Engineer: The target is a DUF3572 domain-containing protein from Pseudomonadota.

Target sequence: MKSEQAETIALQALSFLVRDDKLLSHFLMTTGLTPQELKKRIREPDLLGGVLDAILSNDTILLDFCNATSLSPETIVMARRALPGGFTIE

Starting antibody Fv: VH: EVQLVESGGGLVQPGGSLRLSCAASGFTFSSYEMNWVRQAPGKGLEWVSWIRPDYSSSYYADSVKGRFTISRDNAKNSLSLQMNSLRDEDTAVYYCARVDVSGDDYGLDVWGQGTTVTVSS VL: DIQMTQSPSSVSASVGDRVTITCRASQGIFDSLAWYQQKPGKAPKFLIYAASSLQSGVPSRFSGSGSGTDFTLTISSLQPEDFATYYCLQNFVPPWTFGGGTKVEIK

In silico complex, binder last:
Amino acid sequence: MKSEQAETIALQALSFLVRDDKLLSHFLMTTGLTPQELKKRIREPDLLGGVLDAILSNDTILLDFCNATSLSPETIVMARRALPGGFTIE
Amino acid sequence: EVQLVESGGGLVQPGGSLRLSCAASGFTFSSYEMNWVRQAPGKGLEWVSWIRPDYSSSYYADSVKGRFTISRDNAKNSLSLQMNSLRDEDTAVYYCARVDVSGDDYGLDVWGQGTTVTVSS
Amino acid sequence: DIQMTQSPSSVSASVGDRVTITCRASQGIFDSLAWYQQKPGKAPKFLIYAASSLQSGVPSRFSGSGSGTDFTLTISSLQPEDFATYYCLQNFVPPWTFGGGTKVEIK
Repeated sequence: MKSEQAETIALQALSFLVRDDKLLSHFLMTTGLTPQELKKRIREPDLLGGVLDAILSNDTILLDFCNATSLSPETIVMARRALPGGFTIE
Repeated sequence: EVQLVESGGGLVQPGGSLRLSCAASGFTFSSYEMNWVRQAPGKGLEWVSWIRPDYSSSYYADSVKGRFTISRDNAKNSLSLQMNSLRDEDTAVYYCARVDVSGDDYGLDVWGQGTTVTVSS
Repeated sequence: DIQMTQSPSSVSASVGDRVTITCRASQGIFDSLAWYQQKPGKAPKFLIYAASSLQSGVPSRFSGSGSGTDFTLTISSLQPEDFATYYCLQNFVPPWTFGGGTKVEIK
């Protein structure tokens, strides 16, 4: 999978994640990001990889995301592999 | 002077296709995220699509997903929107707009004057 | 998607009046709200970012406030050039969404 396609999938995952206040709050808490930092950093491949990690960490969330987008869980795993590893906490 | 100029609008039948273009000048086009926003006659603004400067990554409103393709040519300072399978509800003025990357807000700070697409039989 | 409900849809006012326009988001967007002004036949003009910060060159009679879900644009003393349609935009995360607009008309 090309990194461009992986980044697009990660942006879809972010859009899905922010629709649920509990998921968004958990993501911000576990990453240590402020909302302004999240908004700024959605352009960074490291953050986008972290968004997919959040989706992949819970089978229920993963299946809900896959159903909403008609993407397979295997496609999400391939997208994660095409993006650089985890968060950098500042 | 920073400018965006849209072109390629016109009259088209339902199911037809059009390609819109946006010519950028007066700034480093390759450094900016670019957007399409549309406005149906007598209606409000609707965000359509977004494309990143350094990656070909793009994102679309649900209403146009699978029918529209945003693209850019940084060497020519141009943004494009390929519109396929056009419907009556796609009738609108189409604006290209630049994202302000100088601050932390990322607002749409520069807009073109728009190009009109009319989809009618 | 984050929906933006803008009210009122129109307001009739006189020069010198105080005008208040509101936007409500369907979920928290923190301060990631922008305001735009649009005159007939023209592209929108960027007025306010981050809910309350004025763009360069915007008159001080324009002010924005709010955070979370409830936001307000205020024109403290309406001028002839302020008769236009005003839109809010949430720009927290894609897809970005506009409010339905508020037309400010001469009384």

None of these binders has been made or assayed; all structures and outcomes are predictions.

The first variant is LC Phe92→Tyr, with the light chain (LC), heavy chain (HC) and target each numbered sequentially. How does it fare?

Analyst: LC Phe92 rests against target Leu24 and Leu38. Predicted affinity falls relative to the starting design, our baseline. No reliable pose emerges, but the added hydroxyl may be unwelcome among nonpolar side chains.

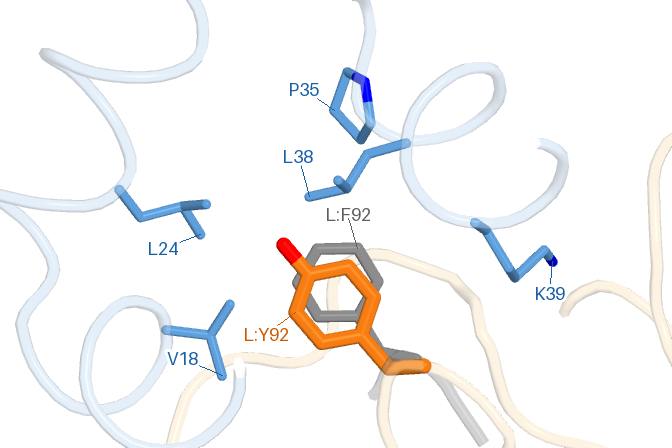
LC Phe92→Tyr near target Leu24, Pro35 and Leu38, with the old side chain gray, the new one orange and target residues blue. Only one of the repeated predictions is pictured each time, with dashes for its possible hydrogen bonds; the text follows the consensus of the predictions, so the two can differ.

Engineer: What about HC Val99→Ile with LC Asn91→His?

Analyst: HC Val99 grazes target Arg43, and LC Asn91 hydrogen-bonds to target Lys39. The variant scores below the baseline. Its placement is uncertain; the bulkier histidine might disturb that bond, but either edit could be responsible.

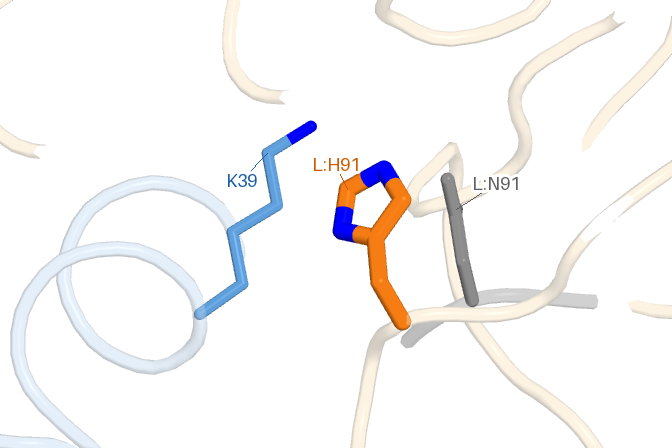
LC Asn91→His beside target Lys39.

Engineer: And HC Tyr55→Gly with LC Pro94→Phe?

Analyst: HC Tyr55 has no stable target contact, while the LC Pro94 backbone hydrogen-bonds to target Ser15. This pair ranks lower. There is no dependable pose to interpret, though adding glycine and removing proline could each loosen a loop.

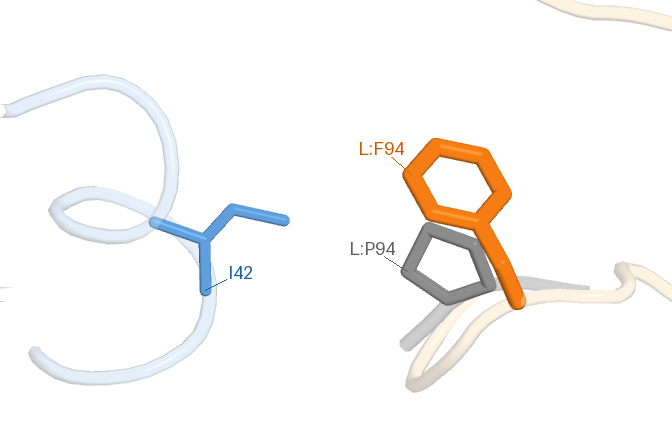
LC Pro94→Phe near target Ile42, overlaid on the baseline pose.

Engineer: How do HC Ser58→Asn, LC Ser32→Gly and LC Phe92→Asp do together?

Analyst: HC Ser58 brushes target Thr8, LC Ser32 lies against target Lys39, and LC Phe92 meets target Leu24 and Leu38. The modelled interface deteriorates, and the pose is unresolved. A charge beside those leucines is a plausible cost, though it isn't isolated here.

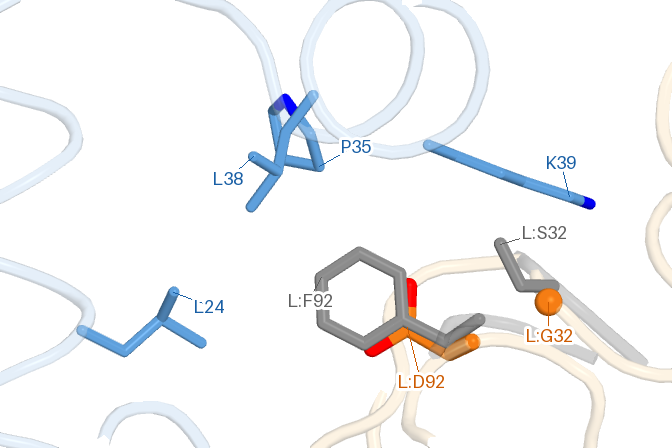
LC Phe92→Asp and LC Ser32→Gly near target Leu24, Leu38 and Lys39, overlaid on the baseline pose.

Engineer: What happens with HC Glu33→Gln and LC Gln27→Asp?

Analyst: HC Glu33 forms a salt bridge with target Arg43. LC Gln27 contacts target Arg19 and hydrogen-bonds to the backbone of target Val18. Predicted affinity falls, with no trustworthy pose. Glutamine lacks the charge for the bridge, and aspartate may not reproduce the backbone bond, so both could contribute.

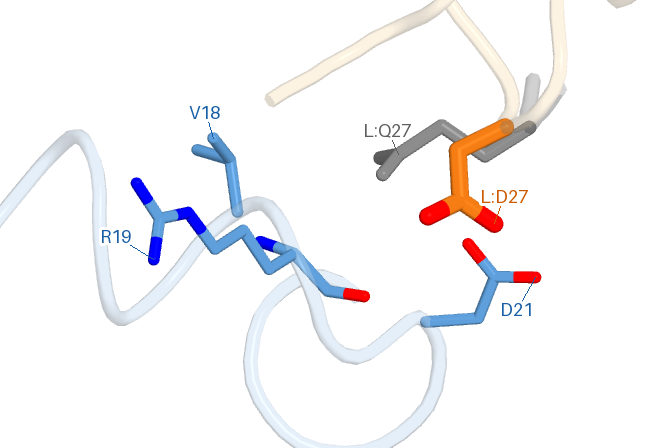
LC Gln27→Asp near target Val18, Arg19 and Asp21, overlaid on the baseline pose.

Engineer: What does HC Ser57→Phe do?

Analyst: This CDR-H2 serine hydrogen-bonds to target Glu7. Predicted affinity rises sharply, and the variant becomes the baseline. The ring lies across target Glu4, Glu7, Thr8 and Leu11, along one face of a helix. Covering that surface probably outweighs the lost hydrogen bond, even though other contacts also go, including the salt bridge from HC Asp104 to target Lys40.

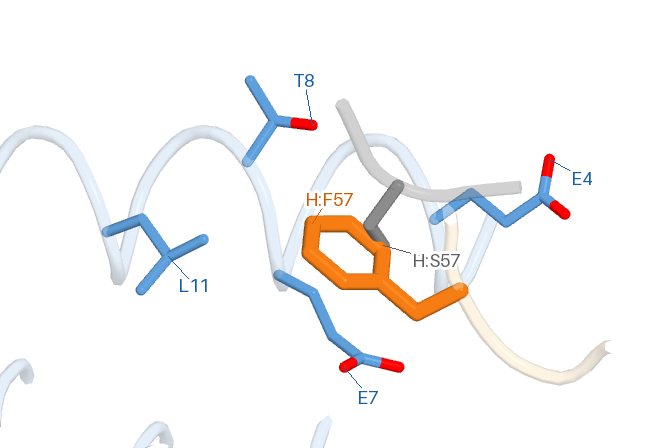
HC Ser57→Phe beside target Glu4, Glu7, Thr8 and Leu11.

Engineer: How about LC Phe30→Tyr, LC Asp31→Asn and LC Asn91→Pro?

Analyst: LC Phe30 sits against target Leu24 and Pro35. In this baseline, LC Asp31 only skims target Gln36, as LC Asn91 does target Lys39. The variant ranks far lower. LC Tyr30 keeps the packing and LC Asn31 gains a hydrogen bond to target Gln36, but HC Asp105 loses its backbone bond to target Lys39. Proline may distort the loops around that lysine, although the three effects can't be separated.

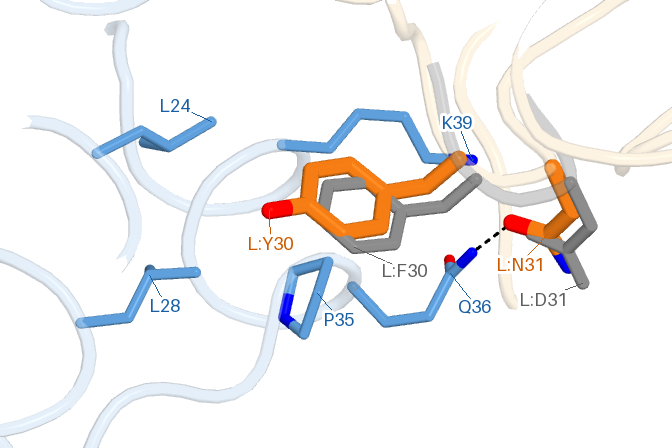
LC Phe30→Tyr and LC Asp31→Asn near target Leu24, Pro35 and Gln36.

Engineer: And HC Phe57→Pro with LC Pro94→Thr?

Analyst: HC Phe57 covers the target helix from Glu4 to Leu11, and LC Pro94 now contacts target Leu11 and Ile42. The pair scores far below the baseline and can't be placed reliably. Both edits probably remove useful packing.

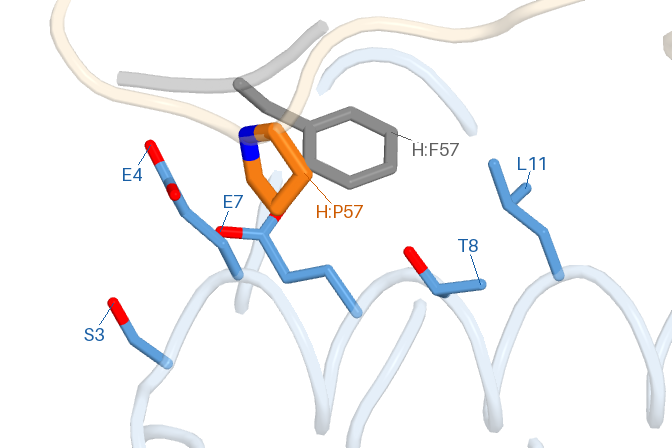
HC Phe57→Pro near target Glu4, Glu7, Thr8 and Leu11, overlaid on the baseline pose.

Engineer: What about HC Ser56→Asp with LC Gly28→Leu?

Analyst: Both are peripheral: HC Ser56 grazes target Glu4 and Glu7, and LC Gly28 grazes target Asp21. The variant ranks higher, so both edits enter the baseline. Their contacts stay faint, with LC Leu28 also reaching target Leu24, while HC Arg52 loses its packing against target Pro45. These contacts don't explain the gain.

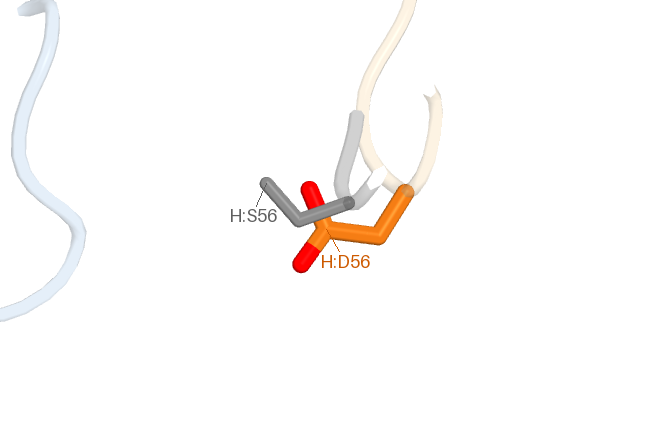
HC Ser56→Asp, with no target residue near enough to draw.

Engineer: How does HC Phe57→Leu with LC Asn91→Asp compare?

Analyst: Here HC Phe57 covers target Glu7, Thr8 and Leu11, and LC Asn91 hydrogen-bonds to target Lys39. Predicted affinity falls. LC Asp91 gains a salt bridge to that lysine, but HC Asp105 loses its backbone bond to it. HC Leu57 misses target Thr8, and HC Ser58 loses a hydrogen bond to target Glu4. The new charge pair apparently can't offset such losses.

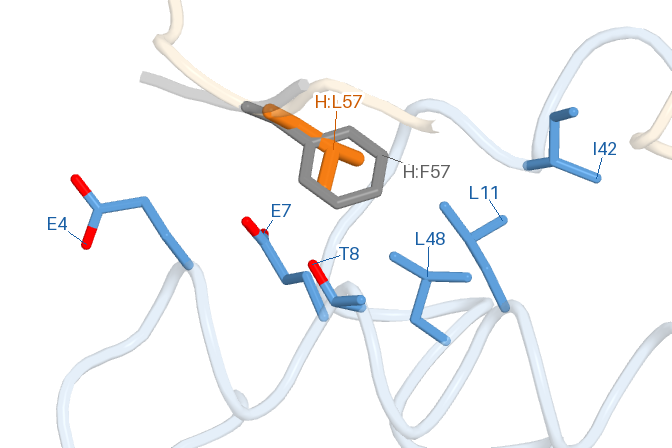
HC Phe57→Leu beside target Glu7, Thr8 and Leu11.

Engineer: What comes of HC Asp105→Glu with LC Asp31→Ala?

Analyst: HC Asp105, in CDR-H3, makes that backbone bond to target Lys39, and LC Asp31 lightly touches target Gln36. The modelled interface deteriorates badly. Neither new residue holds a steady target contact, and LC Phe92 loses target Leu38. Glutamate preserves the charge, but its extra length may shift the loop; the alanine could contribute too.

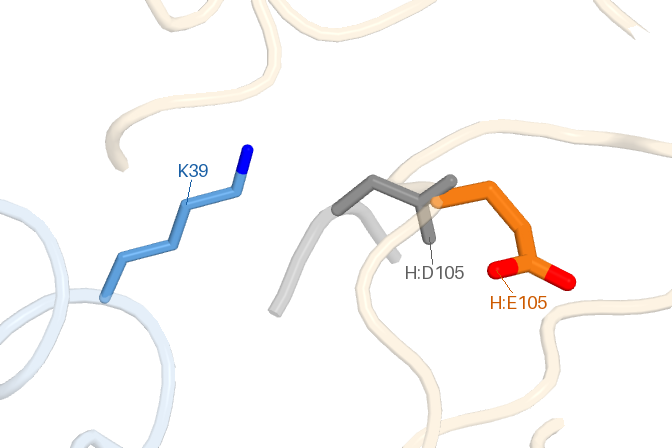
HC Asp105→Glu beside target Lys39.

Engineer: And LC Phe92→Val alone?

Analyst: This CDR-L3 ring now lies against target Leu24, Pro35 and Leu38. Predicted affinity falls steeply. Valine only brushes target Lys39 and Ile42, and LC Pro94 loses its packing against target Ile42. Valine seems too short for the patch. Together with the tyrosine and aspartate variants, this suggests a need for both size and nonpolar character.

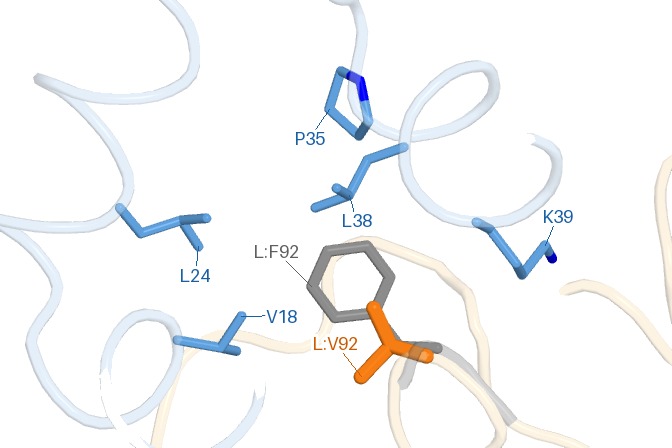
LC Phe92→Val near target Leu24, Pro35, Leu38 and Lys39.

Engineer: What about HC Arg52→Lys, LC Leu28→Ile and LC Asp31→Tyr?

Analyst: HC Arg52 forms a salt bridge with target Glu7 and hydrogen-bonds to the backbone of target Arg43. LC Leu28 skims target Asp21 and Leu24, and LC Asp31 skims target Gln36. The variant scores above the baseline and replaces it. HC Lys52 keeps both polar links and adds packing against target Arg43, while LC Phe92 gains contact with target Lys39. LC Ile28 stays peripheral, and LC Tyr31 has no stable target contact. Lysine may fit more snugly, but no single edit can take the credit.

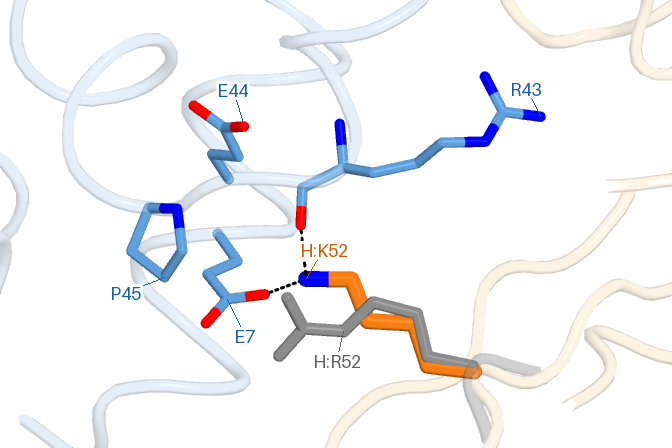
HC Arg52→Lys near target Glu7, Arg43, Glu44 and Pro45.

Engineer: How do HC Tyr106→Phe and LC Phe30→Leu fare?

Analyst: HC Tyr106 rests on target Lys40 and Arg43, and LC Phe30 on target Leu24 and Pro35. This variant ranks much lower. HC Phe106 retains its partners and adds target Lys39, but LC Leu30 no longer reaches target Leu24. LC Phe92 also loses target Pro35, and LC Ser32 loses a hydrogen bond to target Lys39. Looser light-chain packing is a likely cause, though the missing hydroxyl may matter.

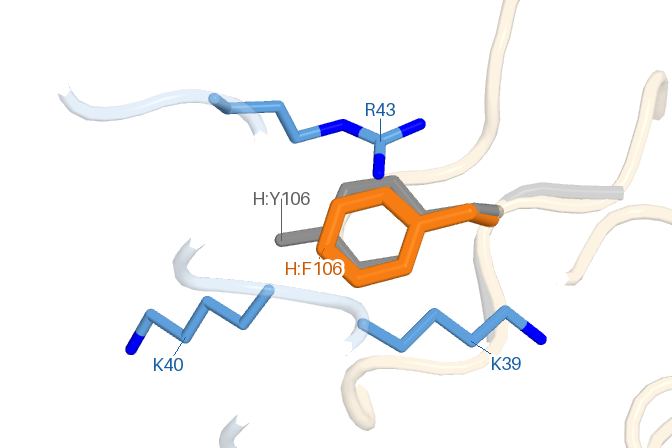
HC Tyr106→Phe beside target Lys39, Lys40 and Arg43.

Engineer: And HC Tyr59→Val with HC Asp104→His?

Analyst: HC Tyr59 contacts target Thr8 and Leu11, and the HC Asp104 backbone hydrogen-bonds to target Gln36. The pair scores far below the baseline. HC Val59 keeps only target Leu11, and HC His104 has no steady partner. HC Lys52 loses its bridge to target Glu7, and HC Phe57 loses target Thr8. The tyrosine may help seat CDR-H2, but its role isn't isolated.

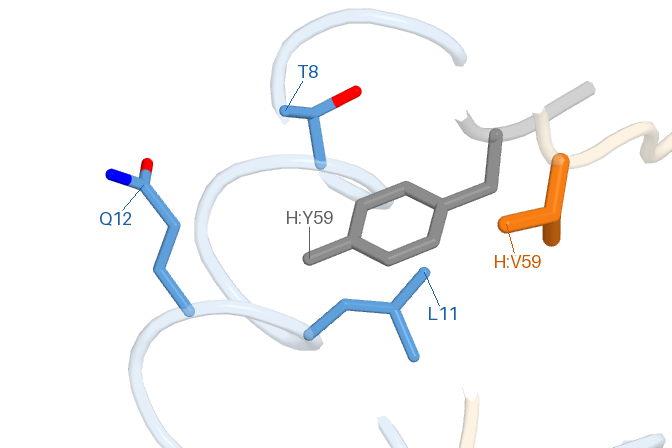
HC Tyr59→Val near target Thr8, Leu11 and Gln12.

Engineer: What does HC Phe57→Pro do by itself?

Analyst: The ring spans target Glu4, Glu7, Thr8 and Leu11. Predicted affinity falls sharply, and no reliable pose remains. Proline is therefore costly even without LC Pro94→Thr, probably because it covers less of the helix and constrains the loop's backbone.

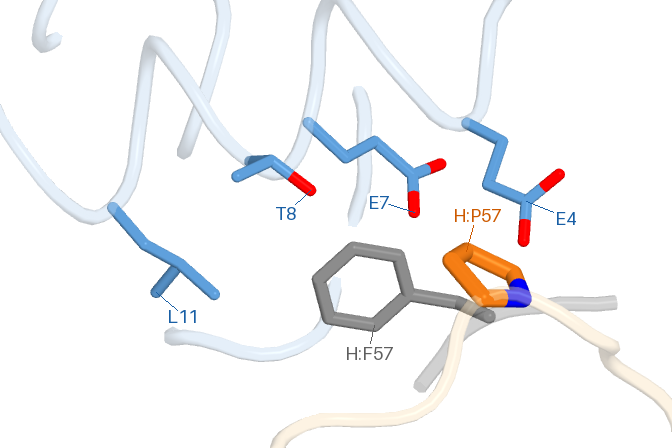
HC Phe57→Pro beside target Glu4, Glu7, Thr8 and Leu11.

Engineer: Which design ranks highest overall?

Analyst: The one carrying HC Arg52→Lys, HC Ser56→Asp, HC Ser57→Phe, LC Gly28→Ile (by way of leucine) and LC Asp31→Tyr. It scores far above the start, and its interface is predicted with confidence.

Final sequence: VH: EVQLVESGGGLVQPGGSLRLSCAASGFTFSSYEMNWVRQAPGKGLEWVSWIKPDYDFSYYADSVKGRFTISRDNAKNSLSLQMNSLRDEDTAVYYCARVDVSGDDYGLDVWGQGTTVTVSS VL: DIQMTQSPSSVSASVGDRVTITCRASQIIFYSLAWYQQKPGKAPKFLIYAASSLQSGVPSRFSGSGSGTDFTLTISSLQPEDFATYYCLQNFVPPWTFGGGTKVEIK

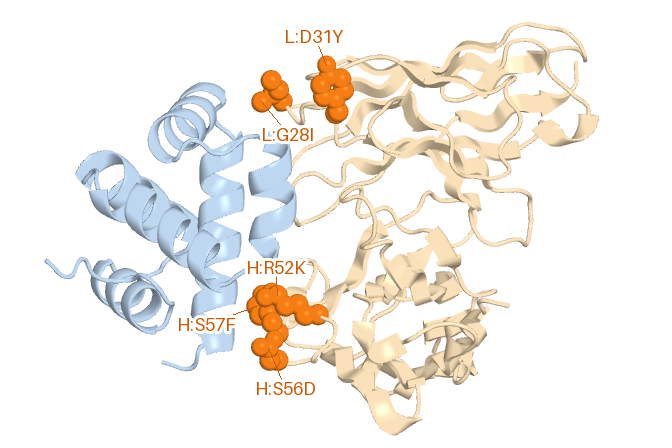
The whole final complex, with the target pale blue, the binder pale orange and side chains that differ from the start as orange spheres.

Engineer: What does this target want from a binder?

Analyst: The predictions favor aromatic packing on two helical patches. HC Phe57 and HC Tyr59 cover the face around target Thr8 and Leu11, while LC Phe30 and LC Phe92 share target Leu24, Pro35 and Leu38. Phenylalanine at HC 57 and LC 92 has the firmest support, since single edits isolate those positions. LC Val93 adds nonpolar contact with target Leu14 and Val18, and LC Pro94 with target Ile42.

Around that packing, the preferred design has an acid at HC 33 for target Arg43, a base at HC 52 for target Glu7, and HC Tyr106 against target Lys40 and Arg43. Target Lys39 takes hydrogen bonds from LC Ser32, LC Asn91 and the HC Asp105 backbone. These preferences are less certain, because their edits come in combinations.

The predictions disfavor shrinking the contacting rings, adding polarity at LC 92, putting proline at HC 57, and gaining a hydrogen bond or salt bridge at the expense of the existing bonds around target Lys39.